How does an antibody hold a surface that is greasy in one place and polar in the next? That is the problem posed by our target, ribonuclease P protein component 1 from an archaeon, Candidatus Bathyarchaeota. It belongs to the enzyme that trims the leader from precursor transfer RNAs. The site offers nonpolar side chains, I63, L66, L70 and V71, but beside them lie the charged R20 and K33 and the polar N18 and N65. A glycine pair, G67 and G68, leaves backbone exposed, and the N-terminal residues M1 to A6 form a flexible-looking edge. A binder must cover the greasy patches and also satisfy the polar backbone around them.

The structures and binding effects discussed here are all computed predictions; none has been measured in a laboratory.

The target chain reads: MTPVTAENINRHELIGLNARVSGGNNKSQKKIKGSIVAETRNTLTLSNGKKEKTVSKGEASFIFNLGGTLVEVKGKTLIGRPEDRVKKKSKRDW

The binder is an antibody Fv, a heavy and a light variable domain, with each chain numbered sequentially from its first residue. The first parent sequence is: VH: QVQLQQPGAEVVKPGASVRLSCKASGYTFTMFGINWVKQRPGQGLEWIGNITPYFDLANHNEKFKSKATLTADTSSSTAYMQLSSLTSDDSAVYYCARPAPGGQYFAYWGQGTTLTVSS VL: DVQMTQSPASLSVSVGETVTITCRASENVGKFLAWYQQKQGKSPQLLVYAASNLAAGVPSRFSGSGSGTQYSLKINSLQSEDFGSYYCQHFYNSPTTFGSGTKLEIK

The two are predicted to dock like this:
């Protein structure tokens, strides 16, 4: 499986990645962190091992831990069903 | 501008523990992981692990999981590696390193701490 | 773990020569590969990232190439400051591992 990178994260599997909400319209969400356990077209669900919190992709930014490299992603770029989003080709796949 | 400052040398006795430091400056400390790398004399480089202060998360090369404990103090912008139960095999230069923004490749390196385990 | 084998282990060459150092991975690392230079008594310095991109400030006489399991670092018209050790490193999966190293010595 291709490693997740800053360049491919918007079309990569997100389940299992550590993430934290880094920004967005709802200030209370900035404390939300954990492993991604579920994804829908418009949401990500993060688990800290005790609680799960679901965050709207379109209203937030996320910082992902890519093996010690931090990547901030605007949630709007992650909108889409997981199966559709992962299958997308970038303009530079060739 | 980005600097990772390490003490030059440490001499310790077998069986003891030592805590090596890596003081970061010139960037927002919590936004990057700090990697640790071992180099024994005349030998290659081995990745020990990293500490990611933003997530309060350490990841280890399994080979070093029982030998090294990785921590960070955000108030002092300093990463630490504690090495336990020291033997002569632990005598080496230990580097800390930070990735480039958005990348994984180690773009910034400390000057290394030479650890000598000697009776 | 992915094992990275470099060849040659050491090489004696003269200033002005062109050298190629190779790095073989035990499995496909998908161009998630860097090259470092380490001069005697100094820390490593990044030369090449993503298999073929030169890091900032690296002279154009250095070039990286390769894909899959085979990667190369080429140094054209070797300069006196190029002597030292060279390491590849993969970032394909955990743990990231370094190659065995190549020591480049003056003849």
């Amino acid at each position: 499986m291709t490693p997740v990178t800053a360049e491919n994260i918007n079309r990569h599997e997100l389940i299992g990645l550590n993430a934290r909400v880094s920004g967005g319209n709802n200030k209370s969400q900035k404390k939300i962190k954990g492993s991604i356990v579920a994804e829908t077209r418009n949401t990500l669900t993060l688990s800290n091992g005790k609680k799960e919190k679901t965050v709207s992709k379109g209203e937030a930014s996320f910082i992902f831990n890519l093996g010690g490299t931090l990547v901030e992603v605007k949630g709007k770029t992650l909108i889409g069903r997981p199966e559709d989003r992962v299958k997308k080709k970038s303009k530079r796949d060739w | 501008q980005v600097q990772l400052q390490q003490p030059g040398a440490e001499v310790v006795k077998p069986g003891a523990s030592v805590r090596l430091s890596c003081k970061a400056s010139g960037y927002t400390f919590t936004m990057f992981g700090i990697n640790w790398v071992k180099q024994r004399p005349g030998q290659g480089l081995e990745w020990i692990g990293n500490i990611t202060p933003y997530f309060d998360l350490a990841n280890h090369n399994e080979k070093f999981k029982s030998k090294a404990t990785l921590t960070a103090d955000t108030s002092s912008s300093t990463a630490y590696m504690q090495l336990s139960s020291l033997t002569s095999d632990d005598s080496a230069v230990y580097y800390c390193a930070r990735p480039a923004p958005g990348g994984q490749y180690f773009a910034y390196w400390g000057q290394g701490t030479t650890l000598t385990v000697s009776s | 773990d992915v094992q990275m084998t470099q060849s040659p282990a050491s090489l004696s060459v003269s200033v002005g020569e062109t050298v190629t150092i190779t790095c073989r991975a035990s499995e496909n690392v998908g161009k998630f590969l860097a090259w470092y230079q380490q001069k005697q008594g100094k820390s490593p310095q990044l030369l090449v990232y993503a298999a073929s991109n030169l890091a900032a400030g690296v002279p154009s006489r250095f070039s990286g190439s390769g894909s899959g399991t085979q990667y190369s670092l080429k140094i054209n018209s070797l300069q006196s400051e190029d002597f030292g050790s060279y390491y590849c490193q993969h970032f394909y999966n955990s743990p990231t591992t370094f190659g065995s190293g190549t020591k480049l010595e003056i003849k």

In its modelled complex, heavy M31, Y54 and F55 cover the nonpolar patch and its polar rim, heavy G33 and G103 bond to the target through their backbones, and light F32 and Y92 meet the target's N-terminal residues.

What happens if heavy Y54, in CDR-H2, becomes glutamine, Y54Q? The design is predicted to bind far worse, so the parent sequence stays. The tyrosine packs on target R20, I63 and L70, and its backbone hydrogen-bonds to R20. For Q54 the model settles on no reliable placement, so we cannot see what replaces those contacts. A likely reason is that glutamine is polar and offers little nonpolar surface to I63 and L70.

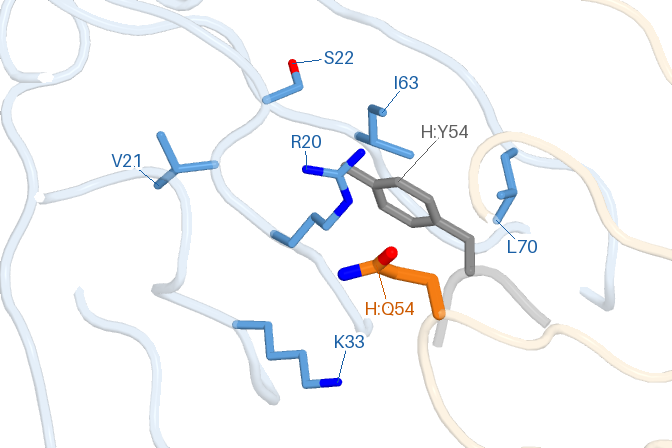
Heavy Y54Q beside target residues R20, K33, I63 and L70, with the old side chain in gray, the new one in orange and the target in blue. Throughout, dashed lines are the polar contacts of just the one model drawn; only those that persist from model to model count as bonds in the text.

Now move to the light chain. What does Y92N do in CDR-L3? It is predicted to be strongly deleterious, and the parent sequence is kept. Y92 uses its side chain to hydrogen-bond to the backbone of target M1 and also packs on P3. Asparagine can hydrogen-bond too, but it is smaller and has no aromatic ring, which may leave P3 poorly covered. The placement of N92 is itself uncertain.

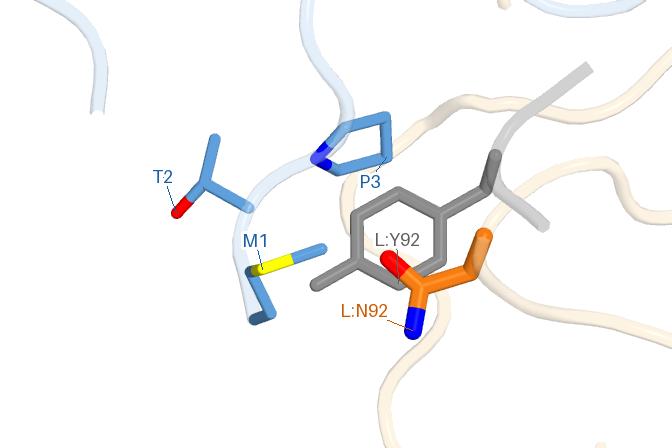
Light Y92N beside target residues M1, T2 and P3.

Heavy G103, in CDR-H3, touches the target only through its backbone. What if it gains an acidic side chain, G103E? The design is predicted to bind better and becomes the new parent sequence. The backbone hydrogen bond to target T69 survives. Next to it, G102 gains a backbone bond to T69 and Q104 now packs on L66, while light F32 loses its contact with T2. No contact is seen for the glutamate side chain itself, so its own contribution remains unexplained.

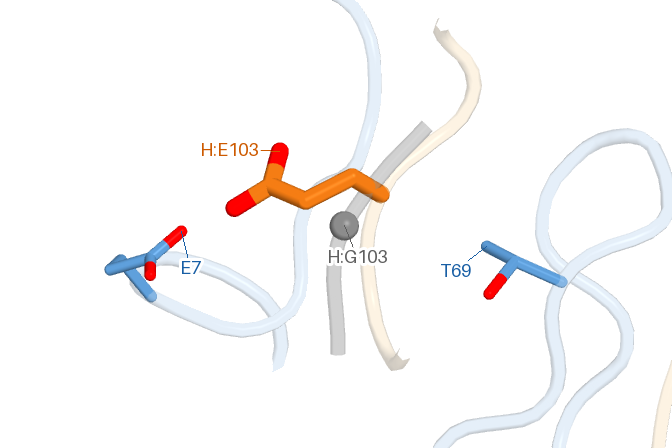
Heavy G103E beside target residues E7 and T69.

Suppose two positions change together, heavy Q104R in CDR-H3 and light K31R in CDR-L1. The pair is predicted to be beneficial, and both substitutions are carried forward. Q104 only packs on target L66, whereas the side chain of R104 hydrogen-bonds to the backbone of V4 and L66. Light K31 has no steady contact, and R31 comes only marginally close to T5. Light F32 also regains T2. The new bonds make R104 the more visible contributor, perhaps because its longer, charged side chain can reach exposed backbone, but the pair is not separated here.

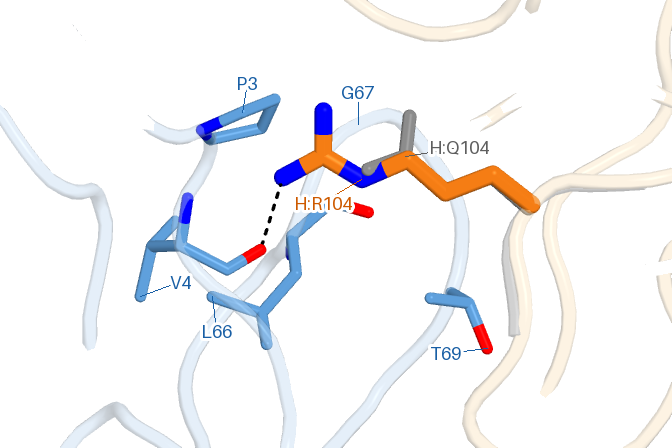
Heavy Q104R beside target residues P3, V4, L66, G67 and T69.

Could the same loop use more aromatic surface? Take heavy G102H with heavy R104W. This design is predicted to bind worse, and the parent sequence remains. G102 gives up its backbone bond to target T69, and H102 packs on A6 instead. W104 packs on T5, L66 and T69 and keeps a side-chain bond to the backbone of L66, but the bond to V4 is gone, as is light F32's contact with T2. The added packing seems not to repay the lost polar contacts, though we cannot say which substitution costs more.

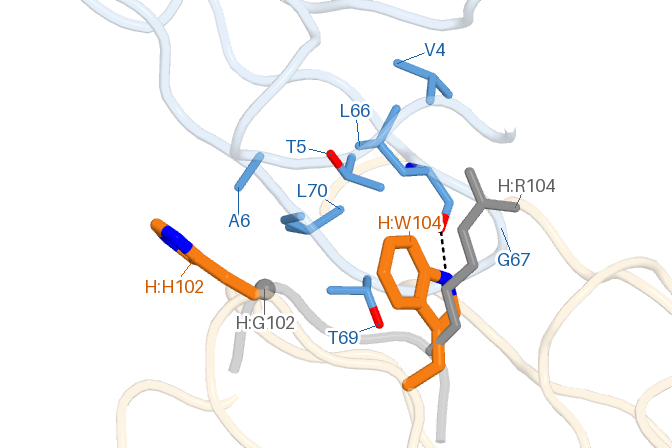
Heavy G102H and R104W beside target residues V4, A6, L66 and T69.

What of the proline at the start of this stretch, heavy P99, when it becomes leucine, P99L? The prediction is strongly deleterious, and the parent sequence stands. P99 packs on target T69, and L99 has no dependable modelled position. Both residues are nonpolar, so greasiness alone does not explain the difference. Proline is the more rigid of the two, and that rigidity may help to hold the loop in shape.

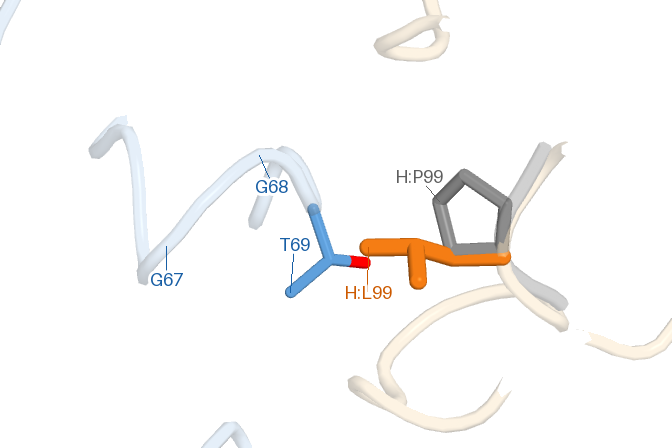
Heavy P99L beside target residues G67, G68 and T69.

Back in CDR-H2, what does heavy T52V change, trading a hydroxyl for a methyl group? It is predicted to be beneficial, and V52 enters the parent sequence. T52 makes only marginal contact with target N65, G68 and L70, while V52 packs on N65. The gain has a price, because heavy N50 loses its side-chain bond to the backbone of G67. Valine's more nonpolar surface may favor closer packing, which on balance appears to outweigh that loss.

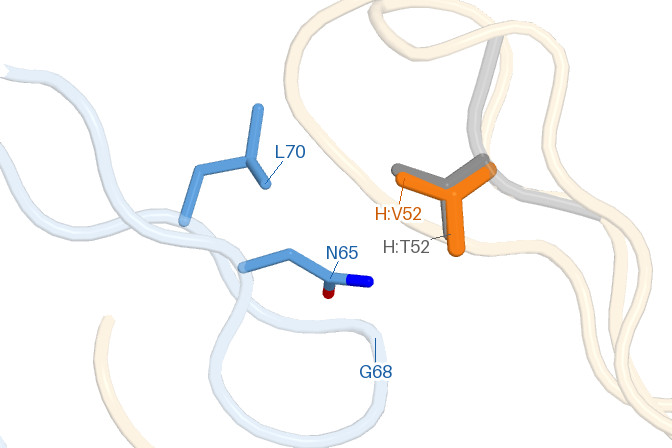
Heavy T52V beside target residues N65, G68 and L70.

Now consider two phenylalanines, one on each chain, both turned into isoleucine: heavy F55I and light F32I. The design is predicted to bind far worse, and neither substitution is kept. Heavy F55 spreads over target N18, A19, R20, I63, F64 and N65 as well as L70, while light F32 packs on T2, P3 and T5. Neither isoleucine is placed with confidence. Isoleucine is nonpolar but lacks the flat aromatic ring, which may be what these broad contacts need. The damage cannot be divided between the chains.

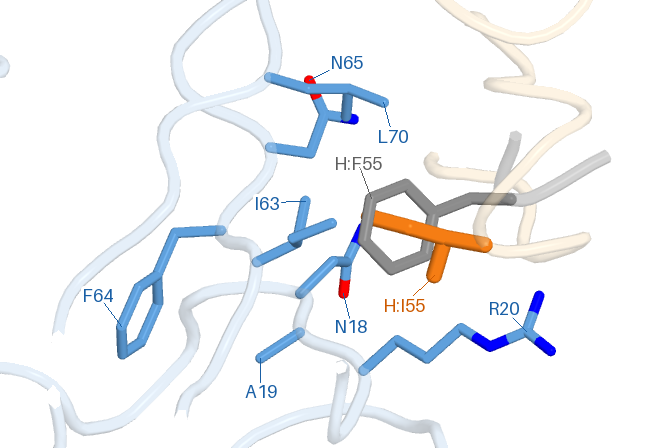
Heavy F55I beside target residues N18, A19, R20, I63, F64, N65 and L70.

Does leucine serve any better at F55? Here heavy F55L is joined by heavy F32L, in CDR-H1. The pair is predicted to be strongly deleterious, so the parent sequence holds. F55 has the wide footprint just described, whereas heavy F32 comes only marginally close to target G68. Neither leucine has a trustworthy pose. Loss of aromatic surface is again a plausible cause, but this design alone cannot show how much each position matters.

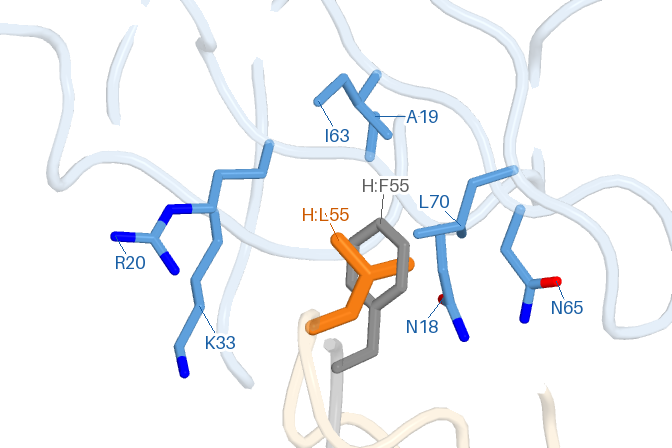
Heavy F55L beside target residues N18, A19, R20, I63, N65 and L70.

What if F55 changes alone, and to an acid, F55D? The design is predicted to bind worse, and phenylalanine stays. D55 exchanges the whole packing footprint for one side-chain hydrogen bond to target N65. There is some compensation: heavy N50 bonds again to the backbone of G67, and V52 packs on G68 and L70. Yet G102 loses its bond to T69, and R104 its bond to L66. A small charged group probably cannot stand in for a large aromatic one over this nonpolar surface.

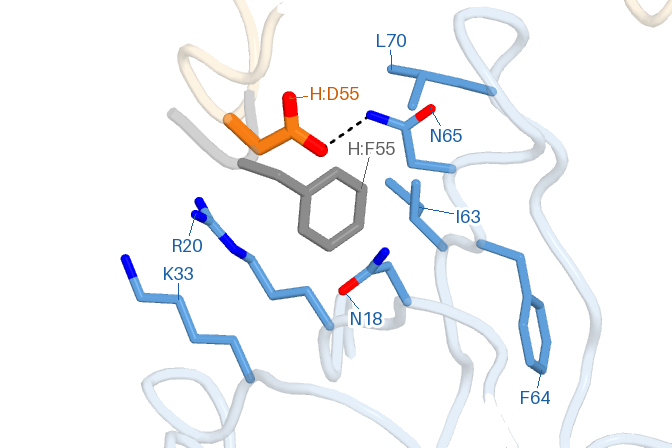
Heavy F55D beside target residues N18, R20, I63, F64, N65 and L70.

Return to position 54, this time with a nonpolar replacement, heavy Y54M, made together with heavy G102Y. The pair is predicted to be beneficial, and both residues join the parent sequence. M54 keeps the packing on target R20, I63 and L70 and adds a backbone hydrogen bond to K33. Y102 keeps its backbone bond to T69 while its side chain packs on V71. Heavy M31 gains I63, and F55 shifts, gaining K33 but losing I63, F64 and L70. Extra nonpolar contact is a reasonable explanation, but the credit belongs to the pair.

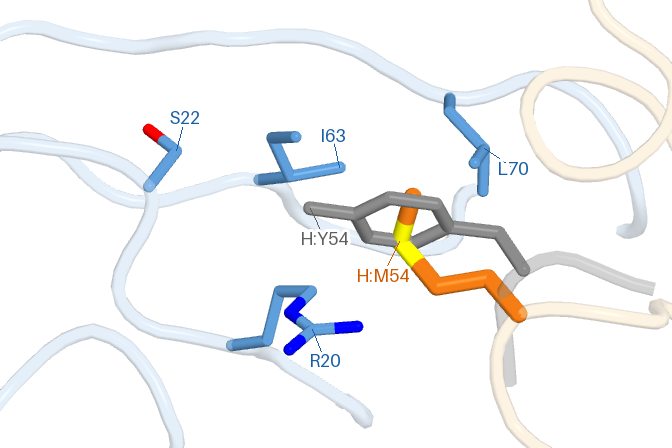
Heavy Y54M beside target residues R20, S22, I63 and L70.

What about the margins of the interface, with heavy T30I in CDR-H1 and heavy P101K in CDR-H3? Together they are predicted to be neutral, and the parent sequence is unchanged. Residue 30 has only marginal contact with target L70, and residue 101 with T69, both before and after. Little contact is altered, so little effect is unsurprising.

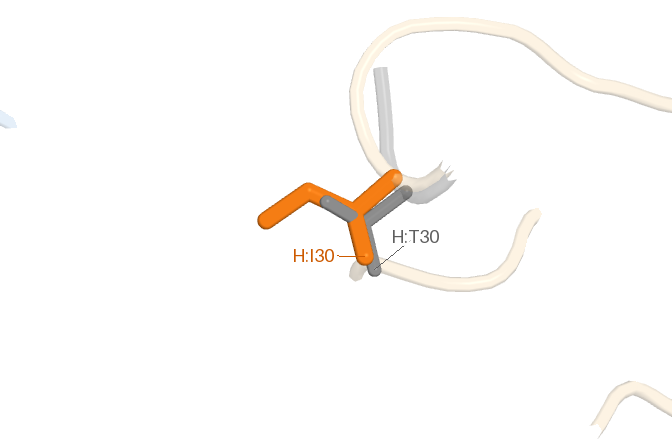
Heavy T30I, at a position with no target residue close enough to be drawn.

Does heavy P99L behave differently now that its neighbors have changed? It is again predicted to bind far worse, and P99 remains. This time the leucine can be placed: it packs on target G68 rather than T69. F55 regains L70, but Y102 loses its backbone bond to T69 and R104 its bond to the backbone of L66. That fits the earlier inference that proline's rigidity helps this loop to present its polar contacts.

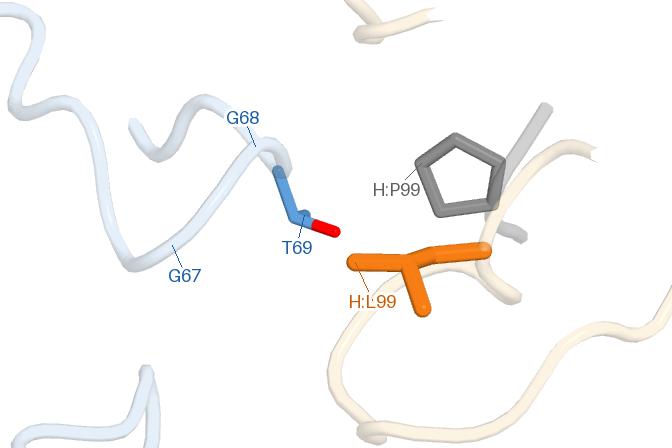
Heavy P99L, in the updated parent sequence, beside target residues G67, G68 and T69.

And heavy F32L by itself? The design is predicted to bind worse, so the phenylalanine stays. F32 has only marginal contact with target G68 and L70, while L32 packs directly on T69. Even so, M31 loses I63 and P99 loses T69. The larger aromatic ring may matter mainly by supporting its neighbors. This result also suggests that F32L contributed to the harm in the earlier double leucine design.

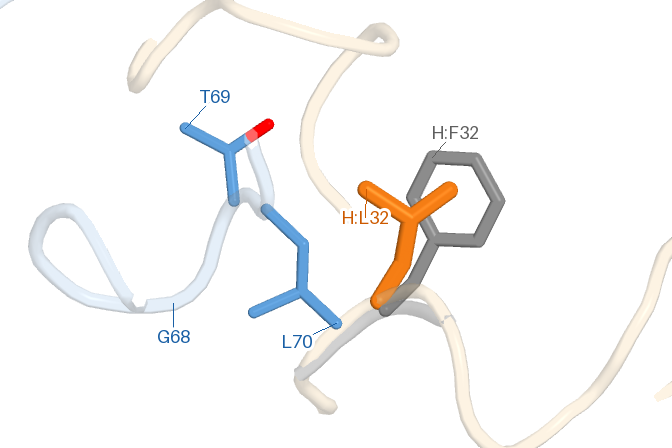
Heavy F32L beside target residues G68, T69 and L70.

What, then, does heavy T30I do without P101K? It is predicted to be neutral, and the parent sequence does not change. I30 adds only a marginal approach to target R20 beside the one to L70. The extra nonpolar surface finds little to pack against, which may be why it gains nothing.

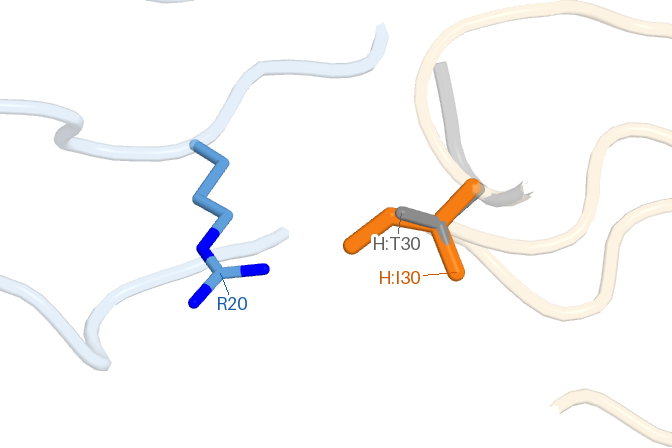
Heavy T30I, as a single substitution, beside target residue R20.

Which design stands at the end? It is the parent sequence carrying heavy T52V, Y54M, G102Y, G103E and Q104R with light K31R, and it is predicted to bind far better than the starting antibody. Its modelled interface is confident, and light R31 and F32 now both pack on target W94.

The best design reads: VH: QVQLQQPGAEVVKPGASVRLSCKASGYTFTMFGINWVKQRPGQGLEWIGNIVPMFDLANHNEKFKSKATLTADTSSSTAYMQLSSLTSDDSAVYYCARPAPYERYFAYWGQGTTLTVSS VL: DVQMTQSPASLSVSVGETVTITCRASENVGRFLAWYQQKQGKSPQLLVYAASNLAAGVPSRFSGSGSGTQYSLKINSLQSEDFGSYYCQHFYNSPTTFGSGTKLEIK

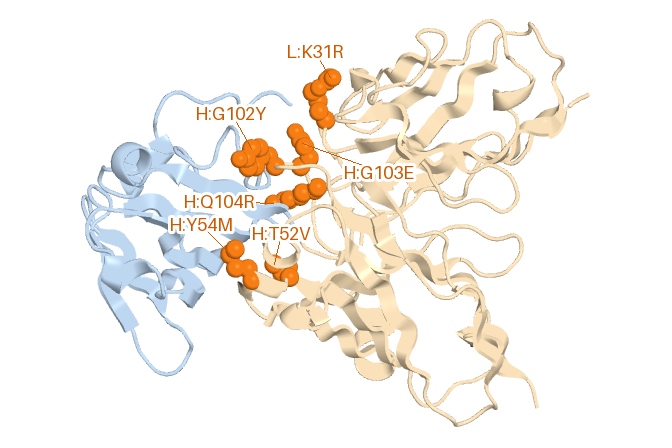
The whole complex, with the target in pale blue, the binder in pale orange and the side chains that differ from the start shown as orange spheres.

So what does this target want from a binder? The predictions favor a broad aromatic residue at heavy 55, across N18 to R20 and N65, since aspartate alone is worse and isoleucine and leucine fail in pairs. At heavy 54 they favor nonpolar surface over R20, I63 and L70: tyrosine and methionine are both accepted, though methionine was tested only alongside G102Y, and glutamine is not. Valine suits heavy 52, against N65.

In CDR-H3, they favor keeping P99, backbone bonds to T69 from residues 102 and 103, and a side chain at 104 that reaches the backbone of V4 and L66, as arginine does. Glutamate at 103 helps for reasons the contacts leave open. Heavy F32 is worth keeping despite its slight contact. On the light chain, Y92 should stay to hold M1 and P3, while the case for F32 is weaker, because it was tested only in a pair.

What should be avoided? Small or polar replacements for the large packing residues, leucine at P99, and packing gained at the expense of hydrogen bonds to the target's backbone, unless, as with T52V, the overall prediction still improves. Heavy position 30 offers little either way.